Fitting a nanobody to the helices of an HPt domain

The site on this HPt domain-containing protein from Exiguobacterium posed a problem of mixed chemistry. Its helices displayed aliphatic and aromatic side chains among charged and polar ones, so a binder had to cover greasy surface while compensating polar groups for the water they lost. All structures and outcomes here were computed, and none was measured.

Target sequence: MPFFNEKKLAELRLIAGGDDVFLQKIGETYIAQFDRKFPELKEAVEAKDAEQTEKLAHLLKGASYSVAADDLADDFELLEKEAETGSVENAAGVLTRIEDCMTGFRKTWLNVFLEKKQ

Starting nanobody: QVQLQESGGGLVQPGSSLRLSCAASGFTFDDYDMHWVRQAPGKGPEWVSIIIAGLNVTNYATSVKGRFSISRDNPSKTLYLQMNSLRPEDSAVYYCARHPRGGVPSPNPLGLLDYRGQGTQVTVSS

Computed backbone of the complex, before any changes:
């Protein structure tokens, strides 16, 4: 999958019991956290609140790495690093890219893990 | 430098509980998935549990499911393993291990993990 770290996903399968149910739970938890926290991040950027932007971007960066979504994690890191300097000037374009990547992530994750169960 | 220090082991009777701790330093603890792995004398390492960074999703080896609980406290940079209903077969040295974010392919999945501590001995006997 073009926006997964397939090596890390394979490692989680091998070490954590090779259990697709566990990986499915990780993905479902990530999607739920994204849906709850990403709107808060967008609001922080709109309010030019760099401190809140940094905190929320850091949270979502870590969550994105945990599901092997390195492209999403890299974009959250860009937001975090700019916000750390006190600036959100370039954040809107990065947020748009994150939304586009997340649309693809949802489809890929559901196709790989949920539709296979049918 | 990456440091992991396990503690909380001991000699206990079957049915007892113990709580293991793993103090971490030298890296951004919050960003890493963490594991517990145990090794009994004369045996290979056995994976016990994982906790996923940021999401706190957990998983356990079948042999410990329902009895052990992994947790973390990011402010104190500490990983825990609550062990309930201990059995003689749980006797081992327990290690915490960091899941690295890069690395090379390995045919031995437990060989991918970073082990830095001496471990803590758990002995369950009547």
């Amino acid at each position: 999958m073009p926006f997964f770290n397939e090596k890390k996903l394979a490692e989680l399968r091998l070490i954590a019991g090779g259990d697709d149910v566990f990986l499915q739970k990780i993905g479902e938890t990530y999607i739920a956290q994204f849906d709850r926290k990403f709107p808060e991040l967008k609001e922080a950027v709109e309010a030019k609140d760099a401190e809140q932007t940094e905190k929320l971007a850091h949270l979502l960066k870590g969550a994105s790495y945990s599901v092997a979504a390195d492209d999403l994690a890299d974009d959250f890191e860009l937001l975090e690093k700019e916000a750390e300097t006190g600036s959100v000037e370039n954040a809107a374009g990065v947020l748009t890219r994150i939304e586009d990547c997340m649309t693809g992530f949802r489809k890929t994750w559901l196709n790989v893990f949920l539709e296979k169960k049918q | 430098q990456v440091q992991l220090q396990e503690s909380g082991g001991g000699l206990v009777q079957p049915g007892s509980s113990l709580r293991l701790s793993c103090a971490a330093s030298g890296f951004t603890f919050d960003d890493y998935d963490m594991h517990w792995v145990r090794q009994a004398p004369g045996k290979g390492p056995e994976w016990v549990s994982i906790i996923i960074a940021g999401l706190n999703v957990t998983n356990y080896a079948t042999s410990v499911k329902g009895r052990f609980s992994i947790s973390r406290d990011n402010p104190s940079k500490t990983l825990y393993l609550q062990m309930n209903s201990l059995r003689p077969e749980d006797s081992a040295v327990y290690y915490c291990a960091r899941h690295p974010r890069g690395g090379v392919p390995s045919p031995n999945p437990l060989g991918l993990l970073d082990y830095r501590g001496q471990g803590t001995q758990v002995t369950v006997s009547s």

Residues were numbered sequentially along each chain, without an antibody numbering scheme. Below, residues belong to the binder unless marked as the target's. Each variant was compared with the parent sequence, the best design up to that point, and only an improvement was carried forward.

The first variant, D30E/N56G/G103P, changed two residues without steady contacts and a CDR3 glycine that grazed target K7. The predicted effect was negative. None of the new residues engaged the target, and N59 lost its hydrogen bond to the backbone of target A16, suggesting an indirect cost.

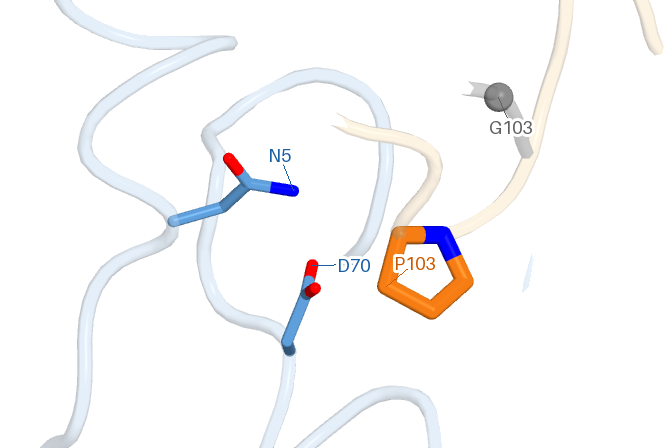
G103P near target N5 and D70, with the old binder laid onto the new pose, the old residue gray, the new one orange and target residues blue. Dashes in these pictures mark polar contacts in a single prediction; the text goes by what most predictions agree on, which may be fewer bonds.

In D31R/I52E, the old aspartate had brushed target H58 and K61, while the CDR2 isoleucine had rested against target L12, F22, I26 and S66. The predicted effect was strongly negative, and no reliable pose emerged. Placing a carboxylate against hydrophobic side chains was the likely cause, although the arginine may have contributed.

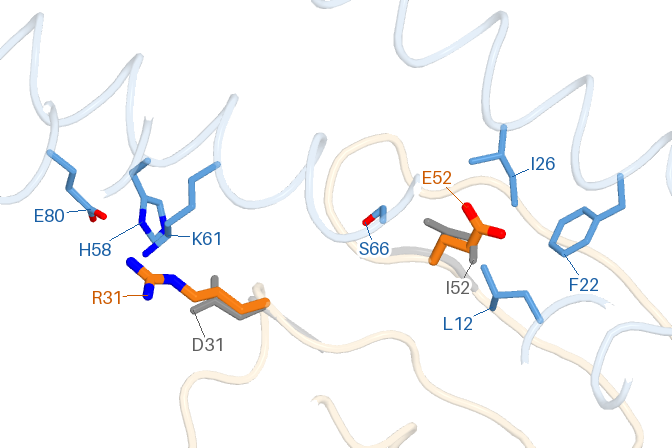
I52E and D31R laid onto the earlier pose, near target L12, F22, I26, H58 and K61.

I50V/G54A altered an isoleucine lying against target A16 and F22 and a glycine just reaching target Q33. Its predicted effect was negative. V50 met target I15, and A54 touched target G62 and A63 while its backbone bonded to target Q33. Losses nearby, including the backbone hydrogen bond from A53 to target S66, may have outweighed these gains.

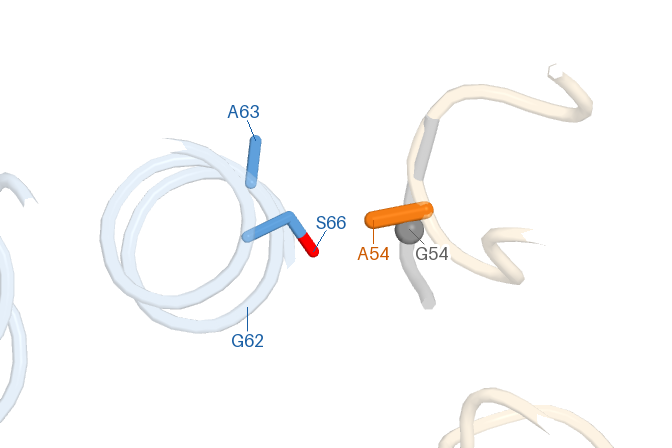
G54A beside target G62, A63 and S66.

G54F/G103P/N108S replaced the glycines skimming target Q33 and K7, plus an asparagine with no steady partner. The predicted effect was positive, and this became the parent sequence. F54 covered target L59, G62 and A63, with a backbone hydrogen bond to target Q33. Elsewhere, N59 bonded to the backbone of target I15, and framework K65 formed a salt bridge with target D19. Glycine and alanine leave a helix face open, which probably suited the flat ring, though that swap was not isolated.

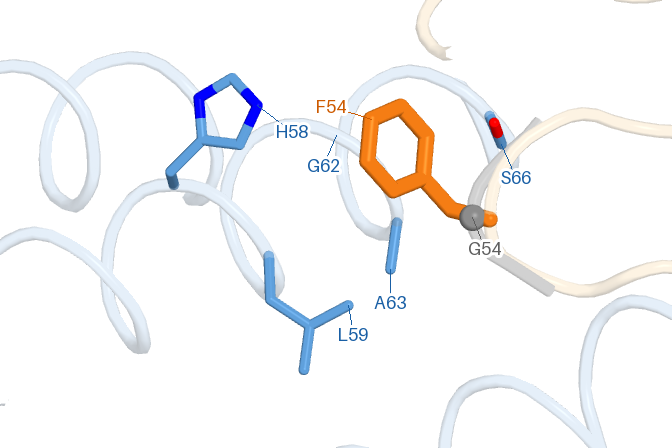
G54F beside target H58, L59, G62, A63 and S66.

Next came D30E/G102E, where the aspartate had no lasting contact and the glycine lightly touched target E11. With a positive predicted effect, both swaps joined the parent sequence. Neither glutamate held a steady contact, so the interface did not explain the gain.

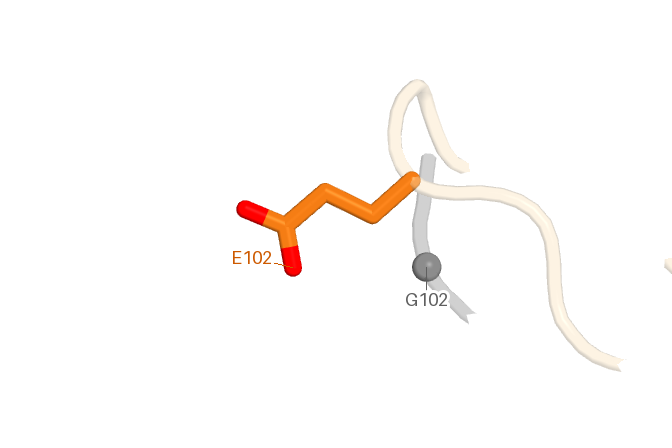
G102E, with no target residue close enough to draw.

F54R/P103A/S106I removed the ring over target L59, G62 and A63, a proline now resting on target K7, and a serine grazing target L14. Here the predicted effect was negative. A103 still met target K7 and I106 had no partner, while R54 touched only target G62. Lost aromatic packing was a plausible reason.

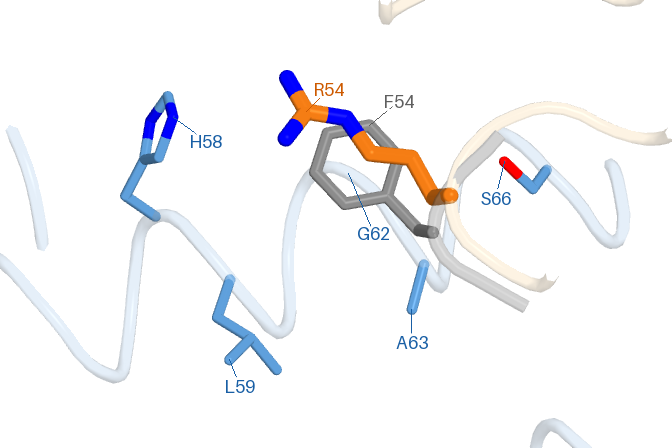
F54R beside target H58, L59, G62, A63 and S66.

D33W/P109S replaced a CDR1 aspartate salt-bridged to target K8 and a proline lying on target L14. The predicted effect was neutral, and the parent sequence stayed. W33 spread over target K8, L12 and I15 and hydrogen-bonded to target S66, while P107 took over the contact with target L14. New packing seemed to balance what was surrendered.

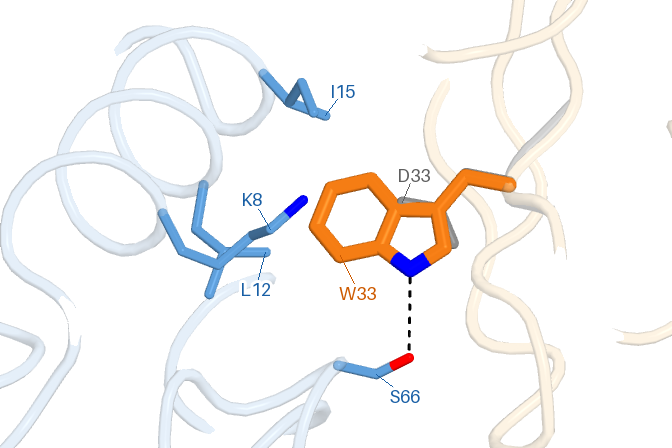
D33W among target K8, L12, I15 and S66.

Before A53V/V57Y, the alanine's backbone had bonded to target S66, and the valine had nestled among target F22, K25, I26 and T29. The pair had a strongly negative predicted effect. V53 lost its contact, Y57 no longer reached target T29, and the D33 salt bridge broke. The larger side chains may have crowded a closely fitted CDR2.

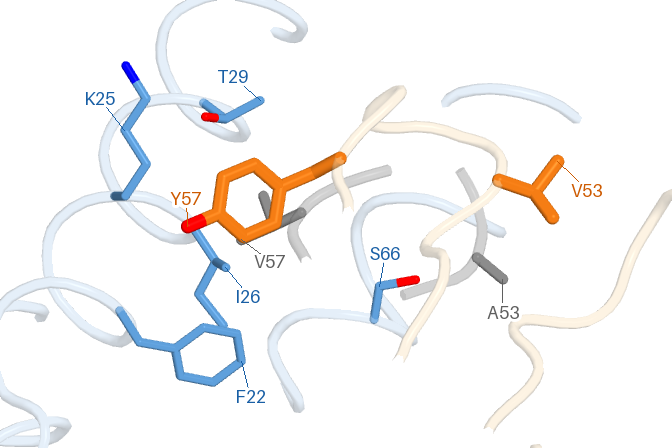
V57Y and A53V with target F22, K25, I26, T29 and S66.

F54L/N59D/V104Q changed the ring over target L59, G62 and A63, the asparagine contacting target I15 and F22, and a valine brushing target E11. The predicted effect was large and negative. L54 reached only target G62, and Q104 had no steady contact. D59 kept target F22 but lost its hydrogen bond and sat near target D19, so charge repulsion probably compounded the reduced packing.

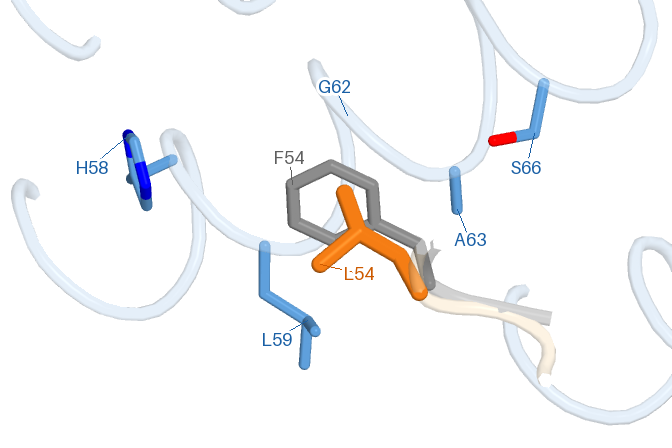
F54L beside target H58, L59, G62, A63 and S66.

In L55N/P109L, the original leucine had spanned target T29, Y30, A63 and S66, and the proline had touched target L14. The predicted effect was strongly negative. N55 retained only target T29, with a hydrogen bond, while L109 met target I15. Both A53 and F54 lost their backbone hydrogen bonds, suggesting that L55 had helped seat the loop.

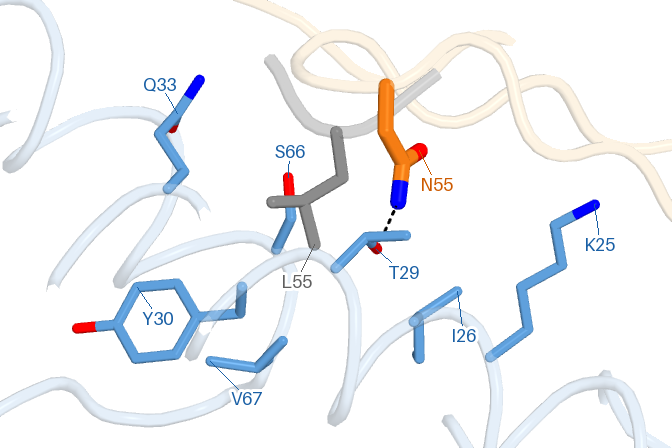
L55N near target T29, Y30, Q33 and S66.

L55N/T58A paired the same leucine swap with a change to a threonine grazing target F22. Again the predicted effect was strongly negative. The pose shifted, N55 scarcely reached target T29, A58 had no steady contact, and the same backbone bonds disappeared. Two similar results pointed to the shared swap, probably because an amide could not replace leucine's hydrophobic packing.

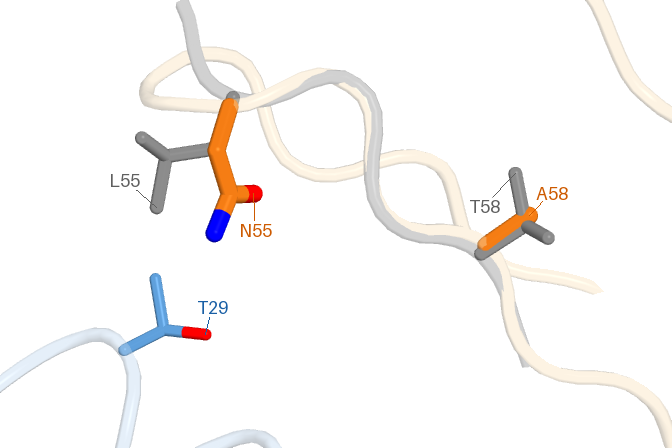
L55N and T58A with target T29, the old binder laid onto the new pose.

T58V/P103W changed that threonine beside target F22 and the proline against target K7. A negative predicted effect followed. V58 remained peripheral, and W103 lay on target E11 and hydrogen-bonded to it. However, L112 lost target E11 and L14, suggesting that the bulky indole disturbed existing CDR3 packing.

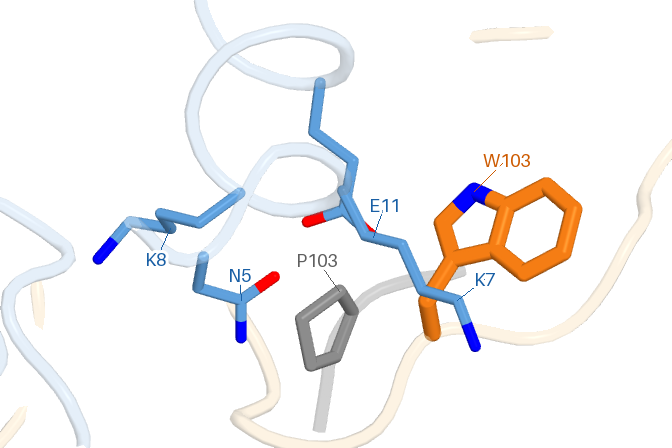
P103W near target N5, K7, K8 and E11.

H99Q/L110V replaced a histidine hydrogen-bonded to target E11 and a leucine without steady contacts. The predicted effect was positive, making this the parent sequence. Q99 preserved the bond, and V110 remained unengaged. A flexible amide may have suited the carboxylate better, but the contacts did not reveal which swap helped.

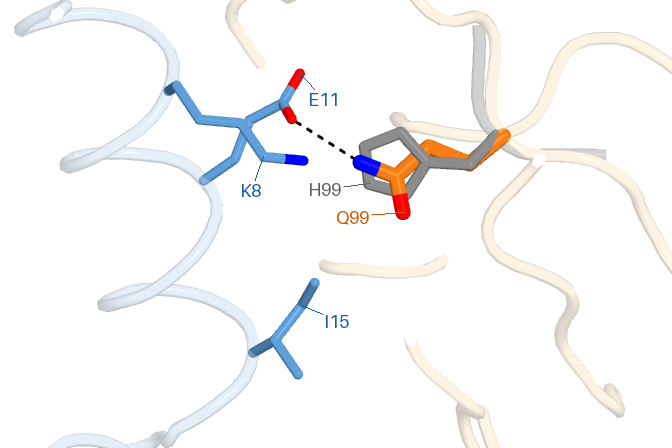
H99Q near target K8, E11 and I15.

A53Q/N59M altered two hydrogen-bonding positions, one linked to target S66 and the other to the backbone of target I15. Their joint predicted effect was strongly negative. Both bonds vanished, as did the D33 salt bridge, although M59 still touched target F22. As with valine earlier, enlarging position 53 may have unseated CDR2.

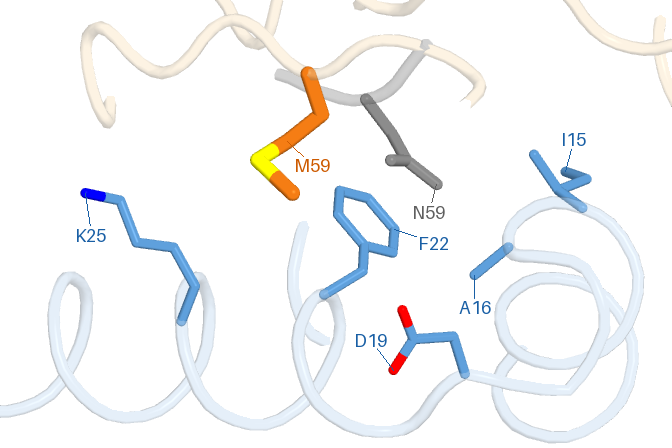
N59M near target I15, A16, D19, F22 and K25.

T58V/N59S revisited the threonine skimming target F22 and the asparagine bonded to target I15. The predicted effect was neutral, so neither swap was kept. V58 still grazed target F22, and S59 packed there without the hydrogen bond. That bond therefore seemed dispensable, and its loss alone was unlikely to explain the aspartate and methionine variants.

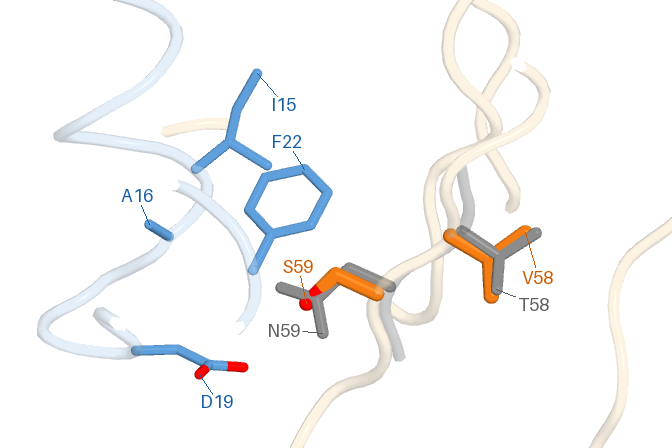
N59S and T58V near target I15, A16, D19 and F22.

In D31E/I52D, the old aspartate had by now formed a hydrogen bond to target H58, and the isoleucine lay against target F22 and I26. The predicted effect was strongly negative. The binder adopted a different pose, with neither new residue in steady contact. This echoed I52E and suggested that the hydrophobic patch rejected acids, although both variants also changed position 31.

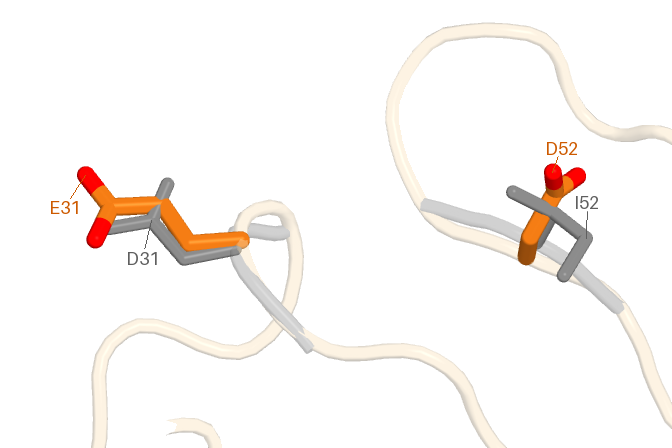
I52D and D31E, with the old binder laid onto the new pose and no target residue close enough to draw.

L55I/P109G exchanged the leucine spanning target T29, Y30, A63 and S66 and the proline on target L14. It had a large negative predicted effect. I55 touched target I26 and A63, G109 had no steady contact, and L112 lost target E11 and L14. Isoleucine's earlier branching may have fitted poorly, while glycine may have loosened CDR3.

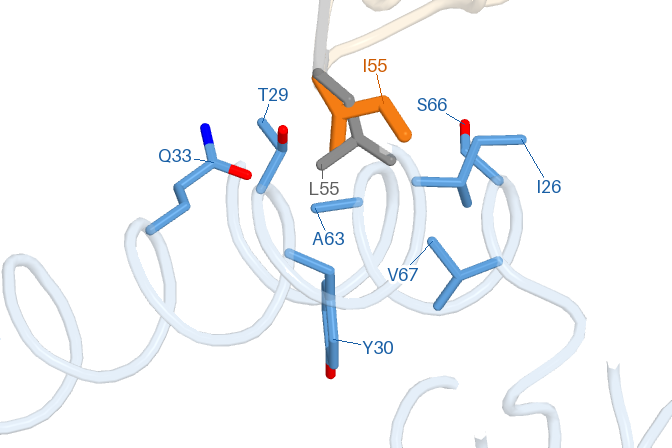
L55I near target I26, T29, Y30, A63 and S66.

V57W/P103E replaced the valine among target F22, K25, I26 and T29 and the proline now lying on target K7, K8 and E11. The predicted effect was strongly negative, and the complex could not be modelled with confidence. Together with the tyrosine variant, this suggested little room at position 57, though the glutamate could have shared responsibility.

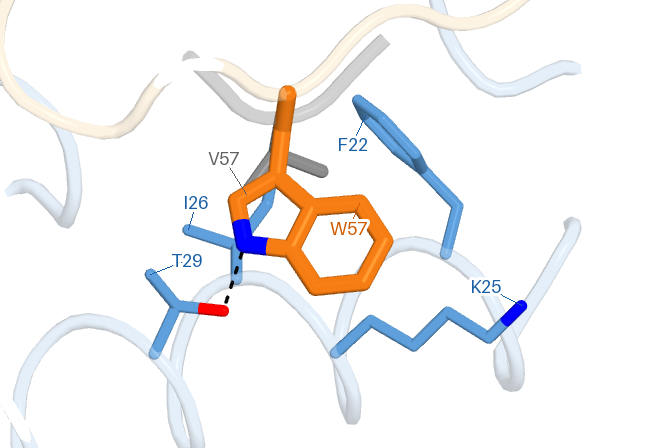
V57W with target F22, K25, I26 and T29.

The best design overall carried D30E/G54F/H99Q/G102E/G103P/N108S/L110V. It was predicted to be far better than the starting nanobody, and its interface was modelled with confidence.

Final sequence: QVQLQESGGGLVQPGSSLRLSCAASGFTFEDYDMHWVRQAPGKGPEWVSIIIAFLNVTNYATSVKGRFSISRDNPSKTLYLQMNSLRPEDSAVYYCARQPREPVPSPSPVGLLDYRGQGTQVTVSS

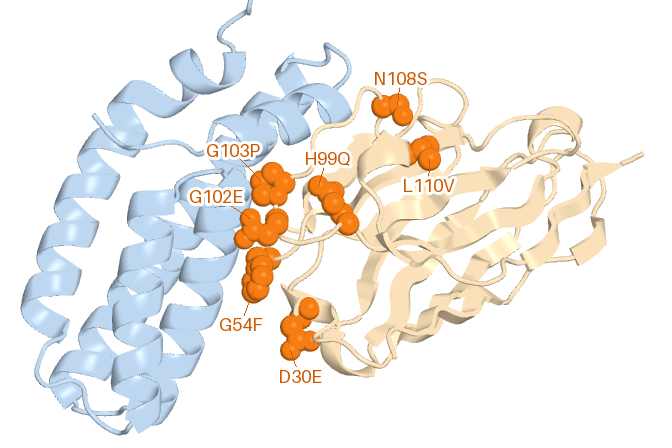
The final complex, with the target pale blue, the binder pale orange and the side chains that differ from the start as orange spheres.

The predictions favored a closely fitted, hydrophobic CDR2. That meant isoleucine at 52 against target F22 and I26, small alanine at 53 with its backbone bonded to target S66, and an aromatic ring at 54 over target H58, L59, G62 and A63. Leucine at 55 bridged target T29, Y30, A63 and S66, and compact valine at 57 sat among target F22, K25, I26 and T29.

Around this core, the favored design paired D31 with target H58, D33 with target K8, K65 with target D19 and Q99 with target E11. P103 lay across target K7, K8 and E11, while P109 and L112 covered target L14. Tryptophan at 33 and serine at 59 appeared tolerable. With the caution that swaps always came in groups, the predictions argued against acids at 52 or 59, extra bulk at 53, large rings at 57 or 103, loss of the ring at 54, and polar or differently branched replacements for leucine at 55.